Mutations in a minibinder directed at phosphohistidine phosphatase SixA

An exposed valine, set among polar and acidic neighbors, marked the site on the target, phosphohistidine phosphatase SixA from an unclassified Colwellia. The site comprised the helix carrying this valine, the loop after it, and a nearby loop and strand. All structures and outcomes here reflect a computational view of the interface, not laboratory measurements.

Target sequence: MRIFVMRHGQAQAMAPSDKGRELTAVGQGEAEIMAKKLVHQKEHFDAIFVSPYVRAQQTAKIVKNILATTTTLTTLEFITPEDSAQQMHNYIDVTFIDNAQANVLIVSHMPLVCYLVEEFTCGQHAPLFETASIAVIDYDISTAKGRLVSHTTPNSL

Starting binder sequence: REIRVEHKGIVFYIPEPSKEMFNELFEELKPLSKKDRHEVLLEVVSQLNKKERVLLIKLYQSR

Predicted complex (target, then binder):
């Protein structure tokens, strides 16, 4: 299966709550750039998992709309900034136990996105994420082994 | 090492994580809804080490 790990776009520095911080115009543009790259690559997702935080929801909605996909956004309460990568790893293994060829998008936050890449690559990679960056992992559920395929930013070639 | 999962008043008990015990678990999961099977499997997997998780998944996929 392929796992796409995406950090939300740039968000407001200040808001009444952290959970309610919204994307800036720059952050919206970053998400659009990345979504257009996914369209150009002809990527399709069987599932899109997103943090309940407003900036992640907004990022995932932009991606879904530009991909013009019917795939539902599934909100997971355990992919917030301080949550466990192992919990998400367990969730992926069980959820896709019958569909080992699925393509999935995970829209989350630093530092968790760094630990998700580390978790799925057996500790081989722990990259820092710029806003809206996407890491792609070729993951084999049957061996619990993954390989980092790419790590793309909105400003990358 | 024993694994115990309680779900909606039903206890799923694995005396030791082995091929035989995982196959018995899968038979106990068959009458459950997809949602209930998912919740029980997730709770079981959360108590497994990496080798045991790989064994469980391989056995499930081979069915």
């Amino acid at each position: 299966m392929r796992i796409f790990v995406m950090r939300h776009g740039q968000a407001q520095a200040m808001a009444p709550s952290d959970k309610g911080r919204e994307l800036t115009a720059v952050g919206q543009g970053e998400a659009e750039i990345m979504a257009k790259k996914l369209v150009h690559q002809k990527e399709h997702f069987d599932a899109i998992f997103v943090s309940p935080y407003v900036r992640a929801q907004q990022t995932a909605k932009i991606v879904k709309n530009i991909l013009a996909t019917t795939t539902t956004l599934t909100t997971l309460e355990f992919i917030t900034p301080e949550d466990s990568a192992q919990q998400m790893h367990n969730y992926i293994d069980v959820t896709f136990i019958d569909n080992a060829q699925a393509n999935v998008l995970i829209v989350s936050h630093m530092p968790l996105v760094c630990y998700l890449v580390e978790e799925f690559t057996c500790g081989q990679h722990a990259p820092l994420f710029e806003t809206a960056s996407i890491a792609v992992i070729d993951y084999d559920i049957s061996t619990a082994k993954g390989r980092l395929v790419s790590h793309t930013t909105p400003n990358s070639l | 090492r024993e694994i115990r999962v309680e779900h909606k008043g039903i206890v799923f008990y694995i005396p030791e994580p082995s091929k035989e015990m995982f196959n018995e678990l899968f038979e106990e999961l068959k009458p459950l809804s997809k949602k209930d099977r998912h919740e029980v499997l997730l709770e079981v997997v959360s108590q497994l080490n990496k080798k045991e998780r790989v064994l469980l998944i391989k056995l499930y996929q081979s069915r």

The binder had 63 residues, so all higher residue numbers belong to the target. Its second helix lay against target Asn90, Tyr91, Val94 and Thr95, while its third reached Asp93, Ile97, Asp98 and the loop around Ser142. Each variant was made from the baseline, the best design up to that point, and compared with it.

The first variant combined Val45Ala and Gln61Glu. Val45 had rested on target Asn90 and Val94, and Gln61 had hydrogen-bonded to the Ile97 backbone. In this binder, the pair sharply reduced predicted binding and was discarded. No reliable pose emerged. Lost packing or an added charge near the target's aspartates could have been responsible.

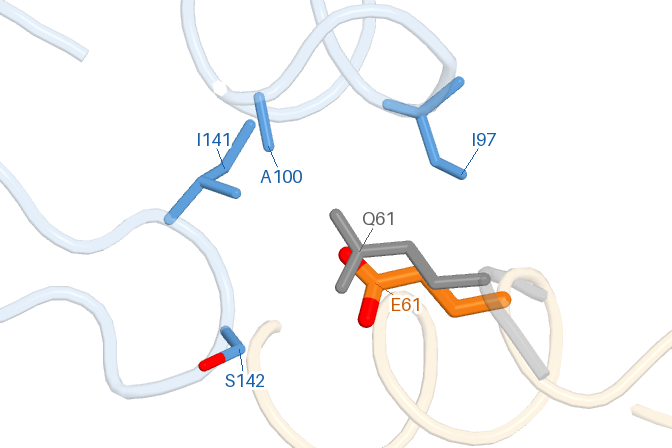
Gln61Glu is shown with the old side chain gray, the new one orange, and target Ile97, Ala100, Ile141 and Ser142 blue. In every panel, a dashed line is a polar contact in that particular model; some don't hold up in repeat predictions, and the text doesn't count them.

Lys50His replaced a third-helix lysine that only grazed target Cys122 and Ala144. Its computed effect on binding was favorable, and the variant became the baseline. His50 lay against Ala144 and Lys145, suggesting that a compact ring suited this strand better than a flexible, positive chain.

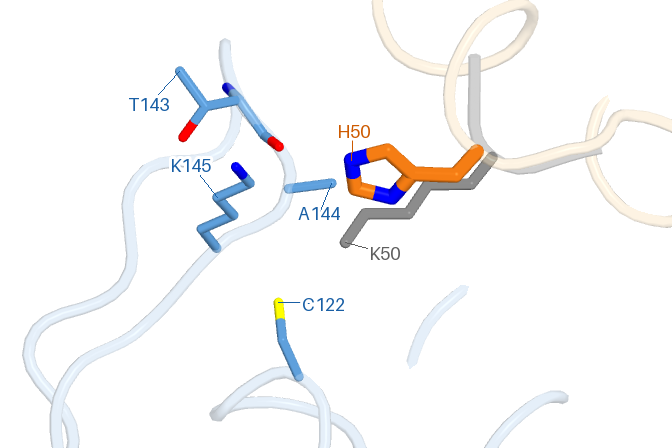
Lys50His is shown with target Cys122, Thr143, Ala144 and Lys145.

Leu42Met and Arg53Ala changed one residue in each contact helix. Leu42 had touched target Asn90 and Tyr91, while Arg53 had formed a hydrogen bond to Asn90 and a salt bridge with Asp93. With both mutations in place, predicted binding was far weaker, and the baseline stood. The binder could not be placed with confidence, plausibly because alanine could make neither polar interaction.

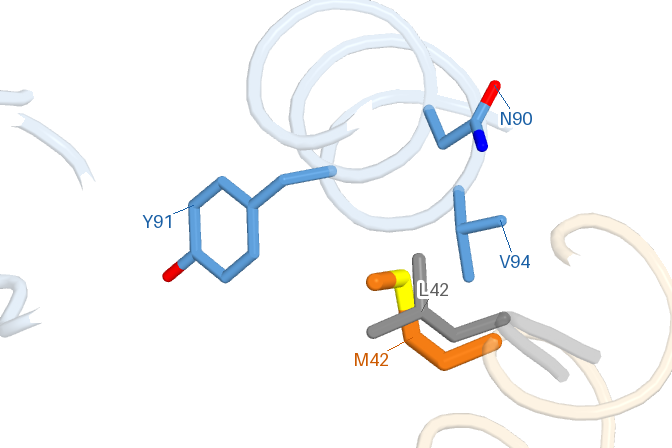
Leu42Met is shown with target Asn90, Tyr91 and Val94.

Arg53Thr and Ile57Val altered the same arginine and an isoleucine one turn away that rested on target Asp93 and Ile97. Together they greatly reduced modelled binding and were dropped. Thr53 scarcely reached Asn90 and Asp93, Val57 retained only Ile97, and binder His38 shifted toward Ile97 and Asp98. Both replacements appeared too short to engage Asp93.

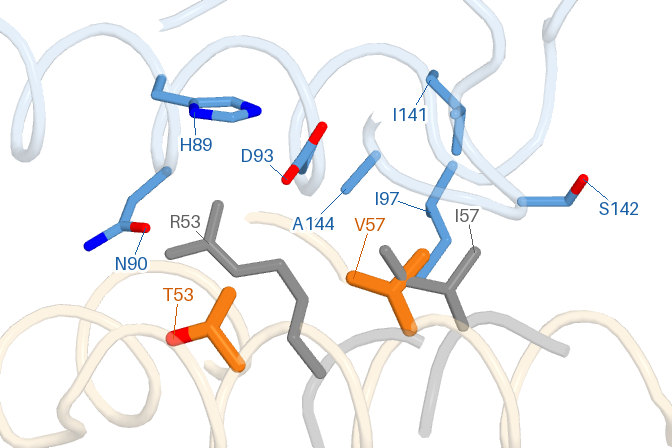
Arg53Thr and Ile57Val are shown with target residues including Asn90, Asp93 and Ile97.

Pro15Gln, Leu41Met and Glu43Asp came next. Of the original residues, only Leu41 had a steady target contact, with Val94. The predicted effect was essentially null, and none was kept. Met41 also touched Val94, consistent with one nonpolar chain standing in for another.

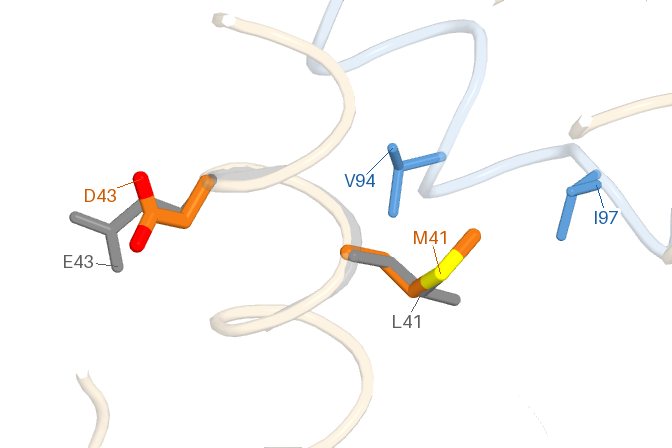
Leu41Met and Glu43Asp are shown with target Val94 and Ile97.

Another variant joined His38Phe and Lys58Asn to Leu41Met. His38 had lain against target Tyr91, Val94 and Thr95, hydrogen-bonding to the last, while Leu41 had touched Val94 and Lys58 had brushed Ser142. With all three in place, predicted binding was stronger, giving a new baseline. Phe38 and Met41 preserved the packing, though the bond to Thr95 was lost. Asn58 hydrogen-bonded to the Ser142 backbone, and binder Tyr60 to Asp98. These bonds may have helped, but no mutation was isolated.

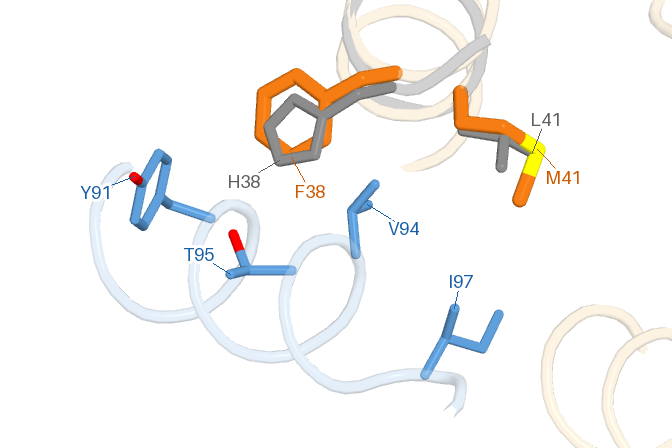
His38Phe and Leu41Met are shown with target Tyr91, Val94, Thr95 and Ile97.

Arg53Gln was paired with Ile57Val. Arg53 had engaged target Asn90 and Asp93, and Ile57 had contacted Asp93, Ile97 and Ile141. The pair severely reduced predicted binding and was rejected. No dependable pose was found. Glutamine can form hydrogen bonds but is neutral, so loss of the salt bridge was a likely contributor.

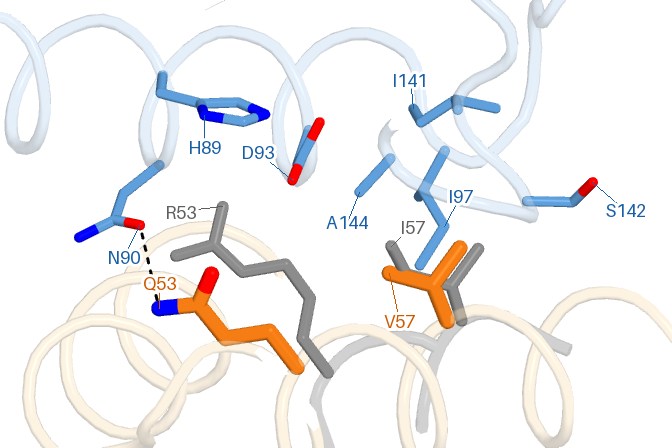
Arg53Gln and Ile57Val are shown with target residues including Asn90, Asp93, Ile97 and Ile141.

Ile14Met changed a strand residue without steady target contact, while Phe38His reverted the ring lying on Tyr91, Val94 and Thr95. The computed effect was about neutral, and the baseline was retained. His38 touched Tyr91 and Val94 and recovered its bond to Thr95. Either ring seemed adequate, which argued against phenylalanine alone explaining the earlier gain.

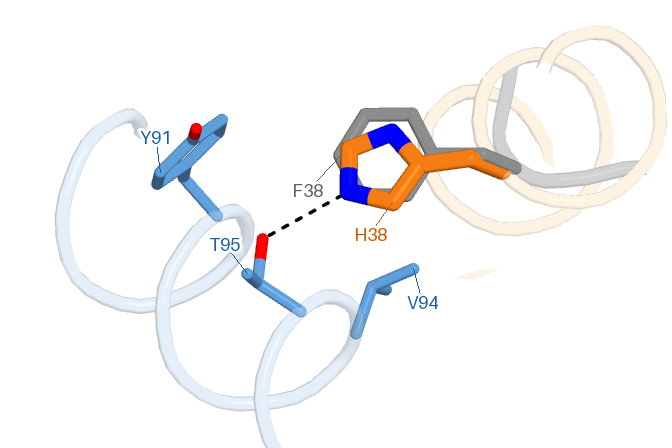
Phe38His is shown with target Tyr91, Val94 and Thr95.

Arg53Tyr, made alone, replaced the partner of target Asn90 and Asp93. With tyrosine in place, predicted binding was far weaker than for the baseline, so arginine stayed. The complex had no well-defined arrangement. A rigid, uncharged ring evidently could not substitute for a long, positive side chain.

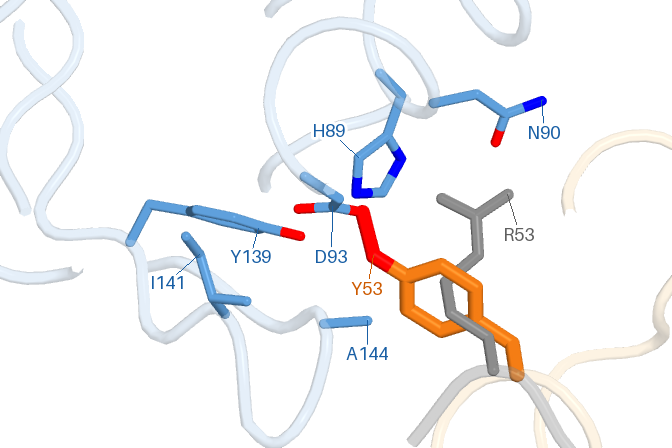
Arg53Tyr is shown with target residues including His89, Asn90, Asp93 and Tyr139.

Phe38Lys, Val45Trp and Gln61Tyr changed two residues lying on target Val94 and the glutamine bonded to the Ile97 backbone. They greatly reduced modelled binding and were set aside. The pose was uncertain, leaving a charge on the nonpolar patch, crowding by tryptophan and a lost hydrogen bond as possible causes.

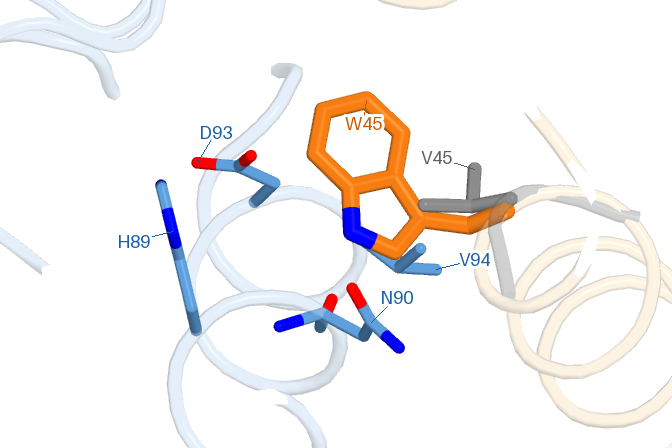
Val45Trp is shown laid onto the earlier design's pose, with target His89, Asn90, Asp93 and Val94.

Tyr60Phe removed the hydroxyl from a residue that touched target Ile97 and Asp98 and hydrogen-bonded to the latter. Its predicted effect was negligible, and tyrosine was retained. Phe60 kept only the Ile97 contact, implying that the hydrogen bond added little.

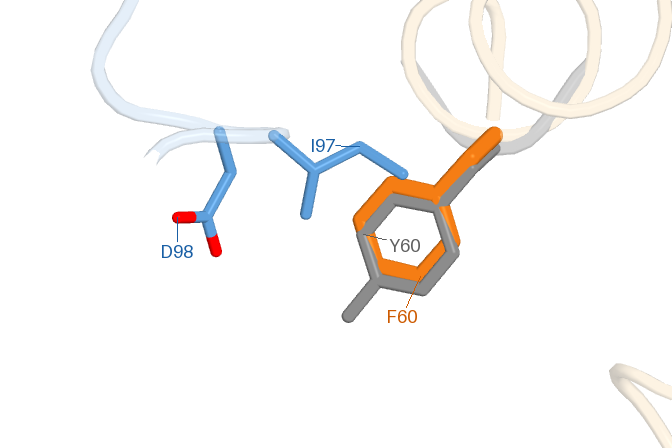
Tyr60Phe is shown with target Ile97 and Asp98.

Tyr13Leu and Leu56Phe replaced a strand residue with no lasting target contact and a third-helix residue that grazed Ile97. With both in place, computed binding was stronger, and they entered the baseline. Phe56 still only grazed Ile97, so the contacts did not explain the gain.

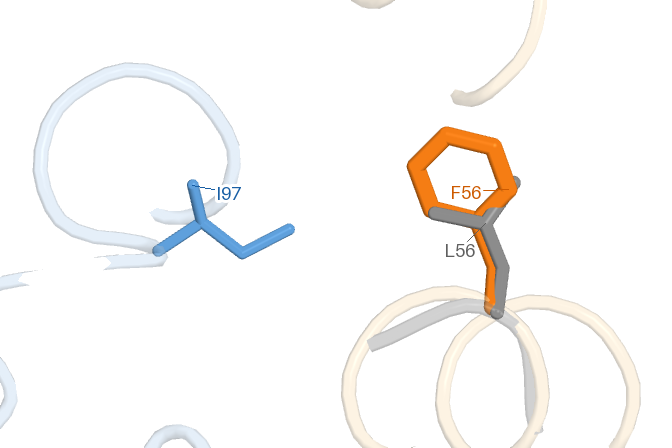
Leu56Phe is shown with target Ile97.

Leu42Thr was combined with His50Ser. Leu42 had rested on target Asn90 and Val94, while His50 had touched Ala144 and Lys145 and bonded to the Thr143 backbone. The mutations markedly reduced predicted binding and were not kept. Thr42 retained only Asn90, and Ser50 made no steady contact. The smaller side chains probably loosened the hold on both helix and strand.

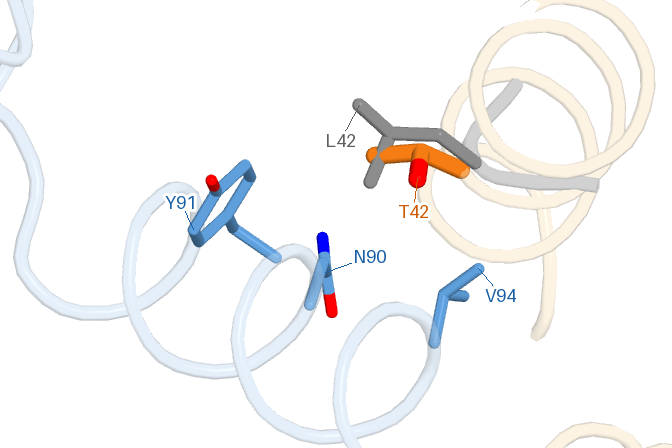
Leu42Thr is shown with target Asn90, Tyr91 and Val94.

Leu42Arg and His50Asn changed the same two contacts with the target's helix and strand. Their modelled effect was strongly unfavorable, and the baseline stood. Arg42 lay against Tyr91 and Val94, but Asn50 had no stable partner. Loss of the histidine contacts could explain both this result and the preceding one, although position 42 changed each time.

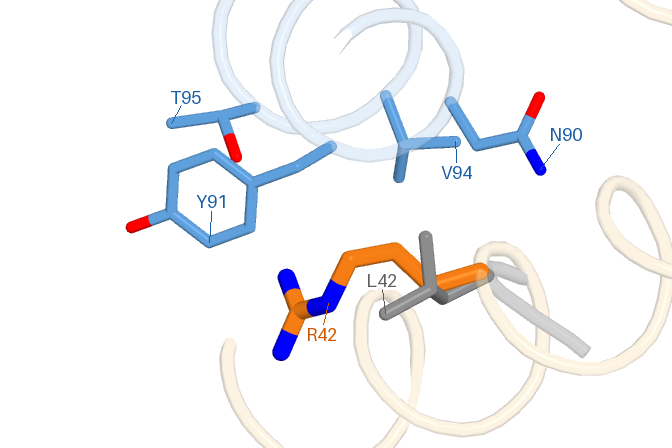
Leu42Arg is shown with target Asn90, Tyr91, Val94 and Thr95.

Ser18Phe and Met21Gly altered the binder's first helix, where neither original residue consistently touched the target. With these in place, predicted binding was stronger, and the variant became the baseline. The new residues made no steady target contact either, while Ala144 now touched binder Arg53 instead of His50. An indirect effect on the fold was possible, but the contacts gave no clear reason.

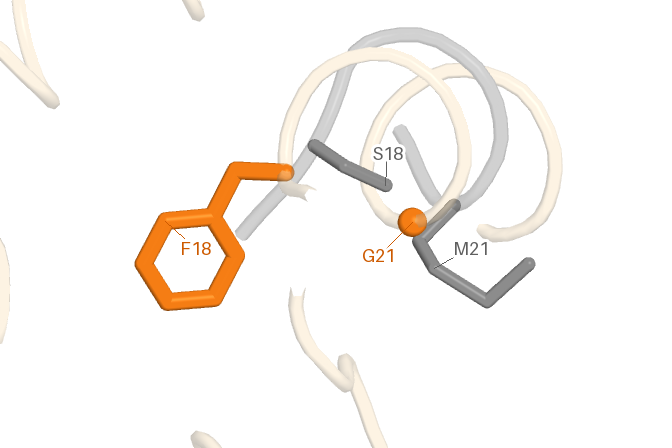
Ser18Phe and Met21Gly are shown with no target residue near enough to draw.

Ser46Asn and Tyr60Leu replaced a serine that skimmed target Asn90 and the ring beside Ile97 and Asp98. They sharply reduced computed binding and were discarded. No trustworthy pose resulted. Since phenylalanine had been tolerated, position 60 may have needed an aromatic ring, though Asn46 could also have interfered.

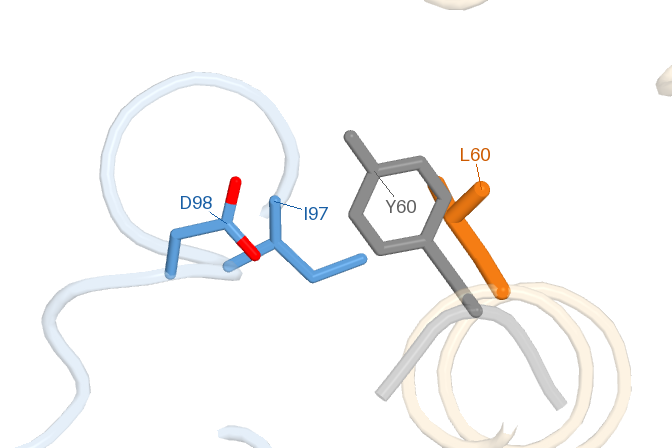
Tyr60Leu is shown with target Ile97 and Asp98.

Arg53Val and Val54Thr changed adjacent residues, the first contacting target Asn90, Asp93 and Ala144 and the second Thr143. Their predicted effect was highly unfavorable, and neither was adopted. Val53 hardly reached Asp93, Thr54 only brushed the Ser142 to Ala144 stretch, and binder His50 and Phe56 lost contacts. Removing the salt bridge may have unseated the third helix.

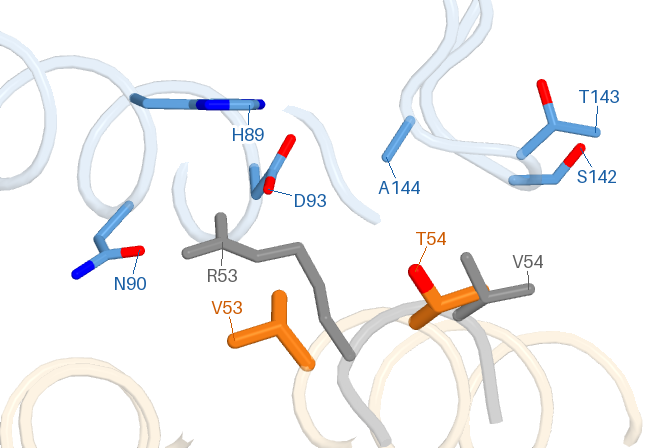
Arg53Val and Val54Thr are shown with target residues including Asn90, Asp93, Thr143 and Ala144.

The best design carried Tyr13Leu, Ser18Phe, Met21Gly, His38Phe, Leu41Met, Lys50His, Leu56Phe and Lys58Asn. It had a confidently modelled interface and was predicted to bind far better than the starting design.

Final binder sequence: REIRVEHKGIVFLIPEPFKEGFNELFEELKPLSKKDRFEVMLEVVSQLNHKERVLFINLYQSR

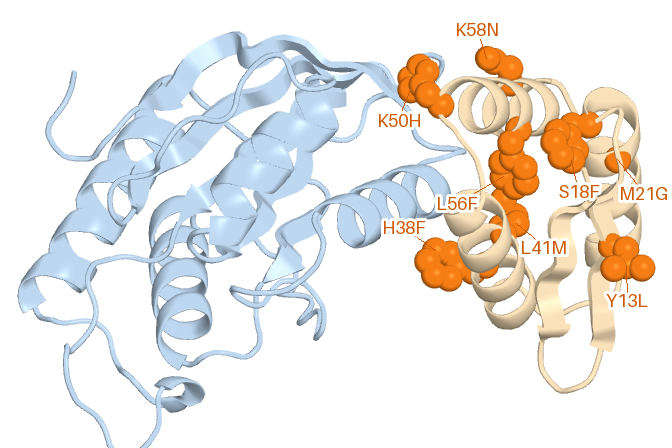
The final complex is shown with the target pale blue, the binder pale orange, and side chains that differ from the start as orange spheres.

Overall, the predictions most consistently favored arginine at binder position 53, paired with target Asp93 and Asn90. Every variant lacking it fared far worse, although only tyrosine was tested alone. They also favored histidine at 50 against the target's Thr143 to Lys145 stretch. Target Val94 was covered by a ring at 38, either histidine or phenylalanine, with leucine or methionine at 41, leucine at 42 and valine at 45. Target Ile97 was met by binder Phe56, Ile57 and an aromatic ring at 60, whose hydroxyl appeared dispensable. Binder Asn58 and Gln61 supplied hydrogen bonds to the target backbone.

The predictions argued against replacing Arg53 and, less certainly because those mutations came in groups, against smaller side chains at 50, 57 or 60, positive charges at 38 or 42, and large size changes at 45.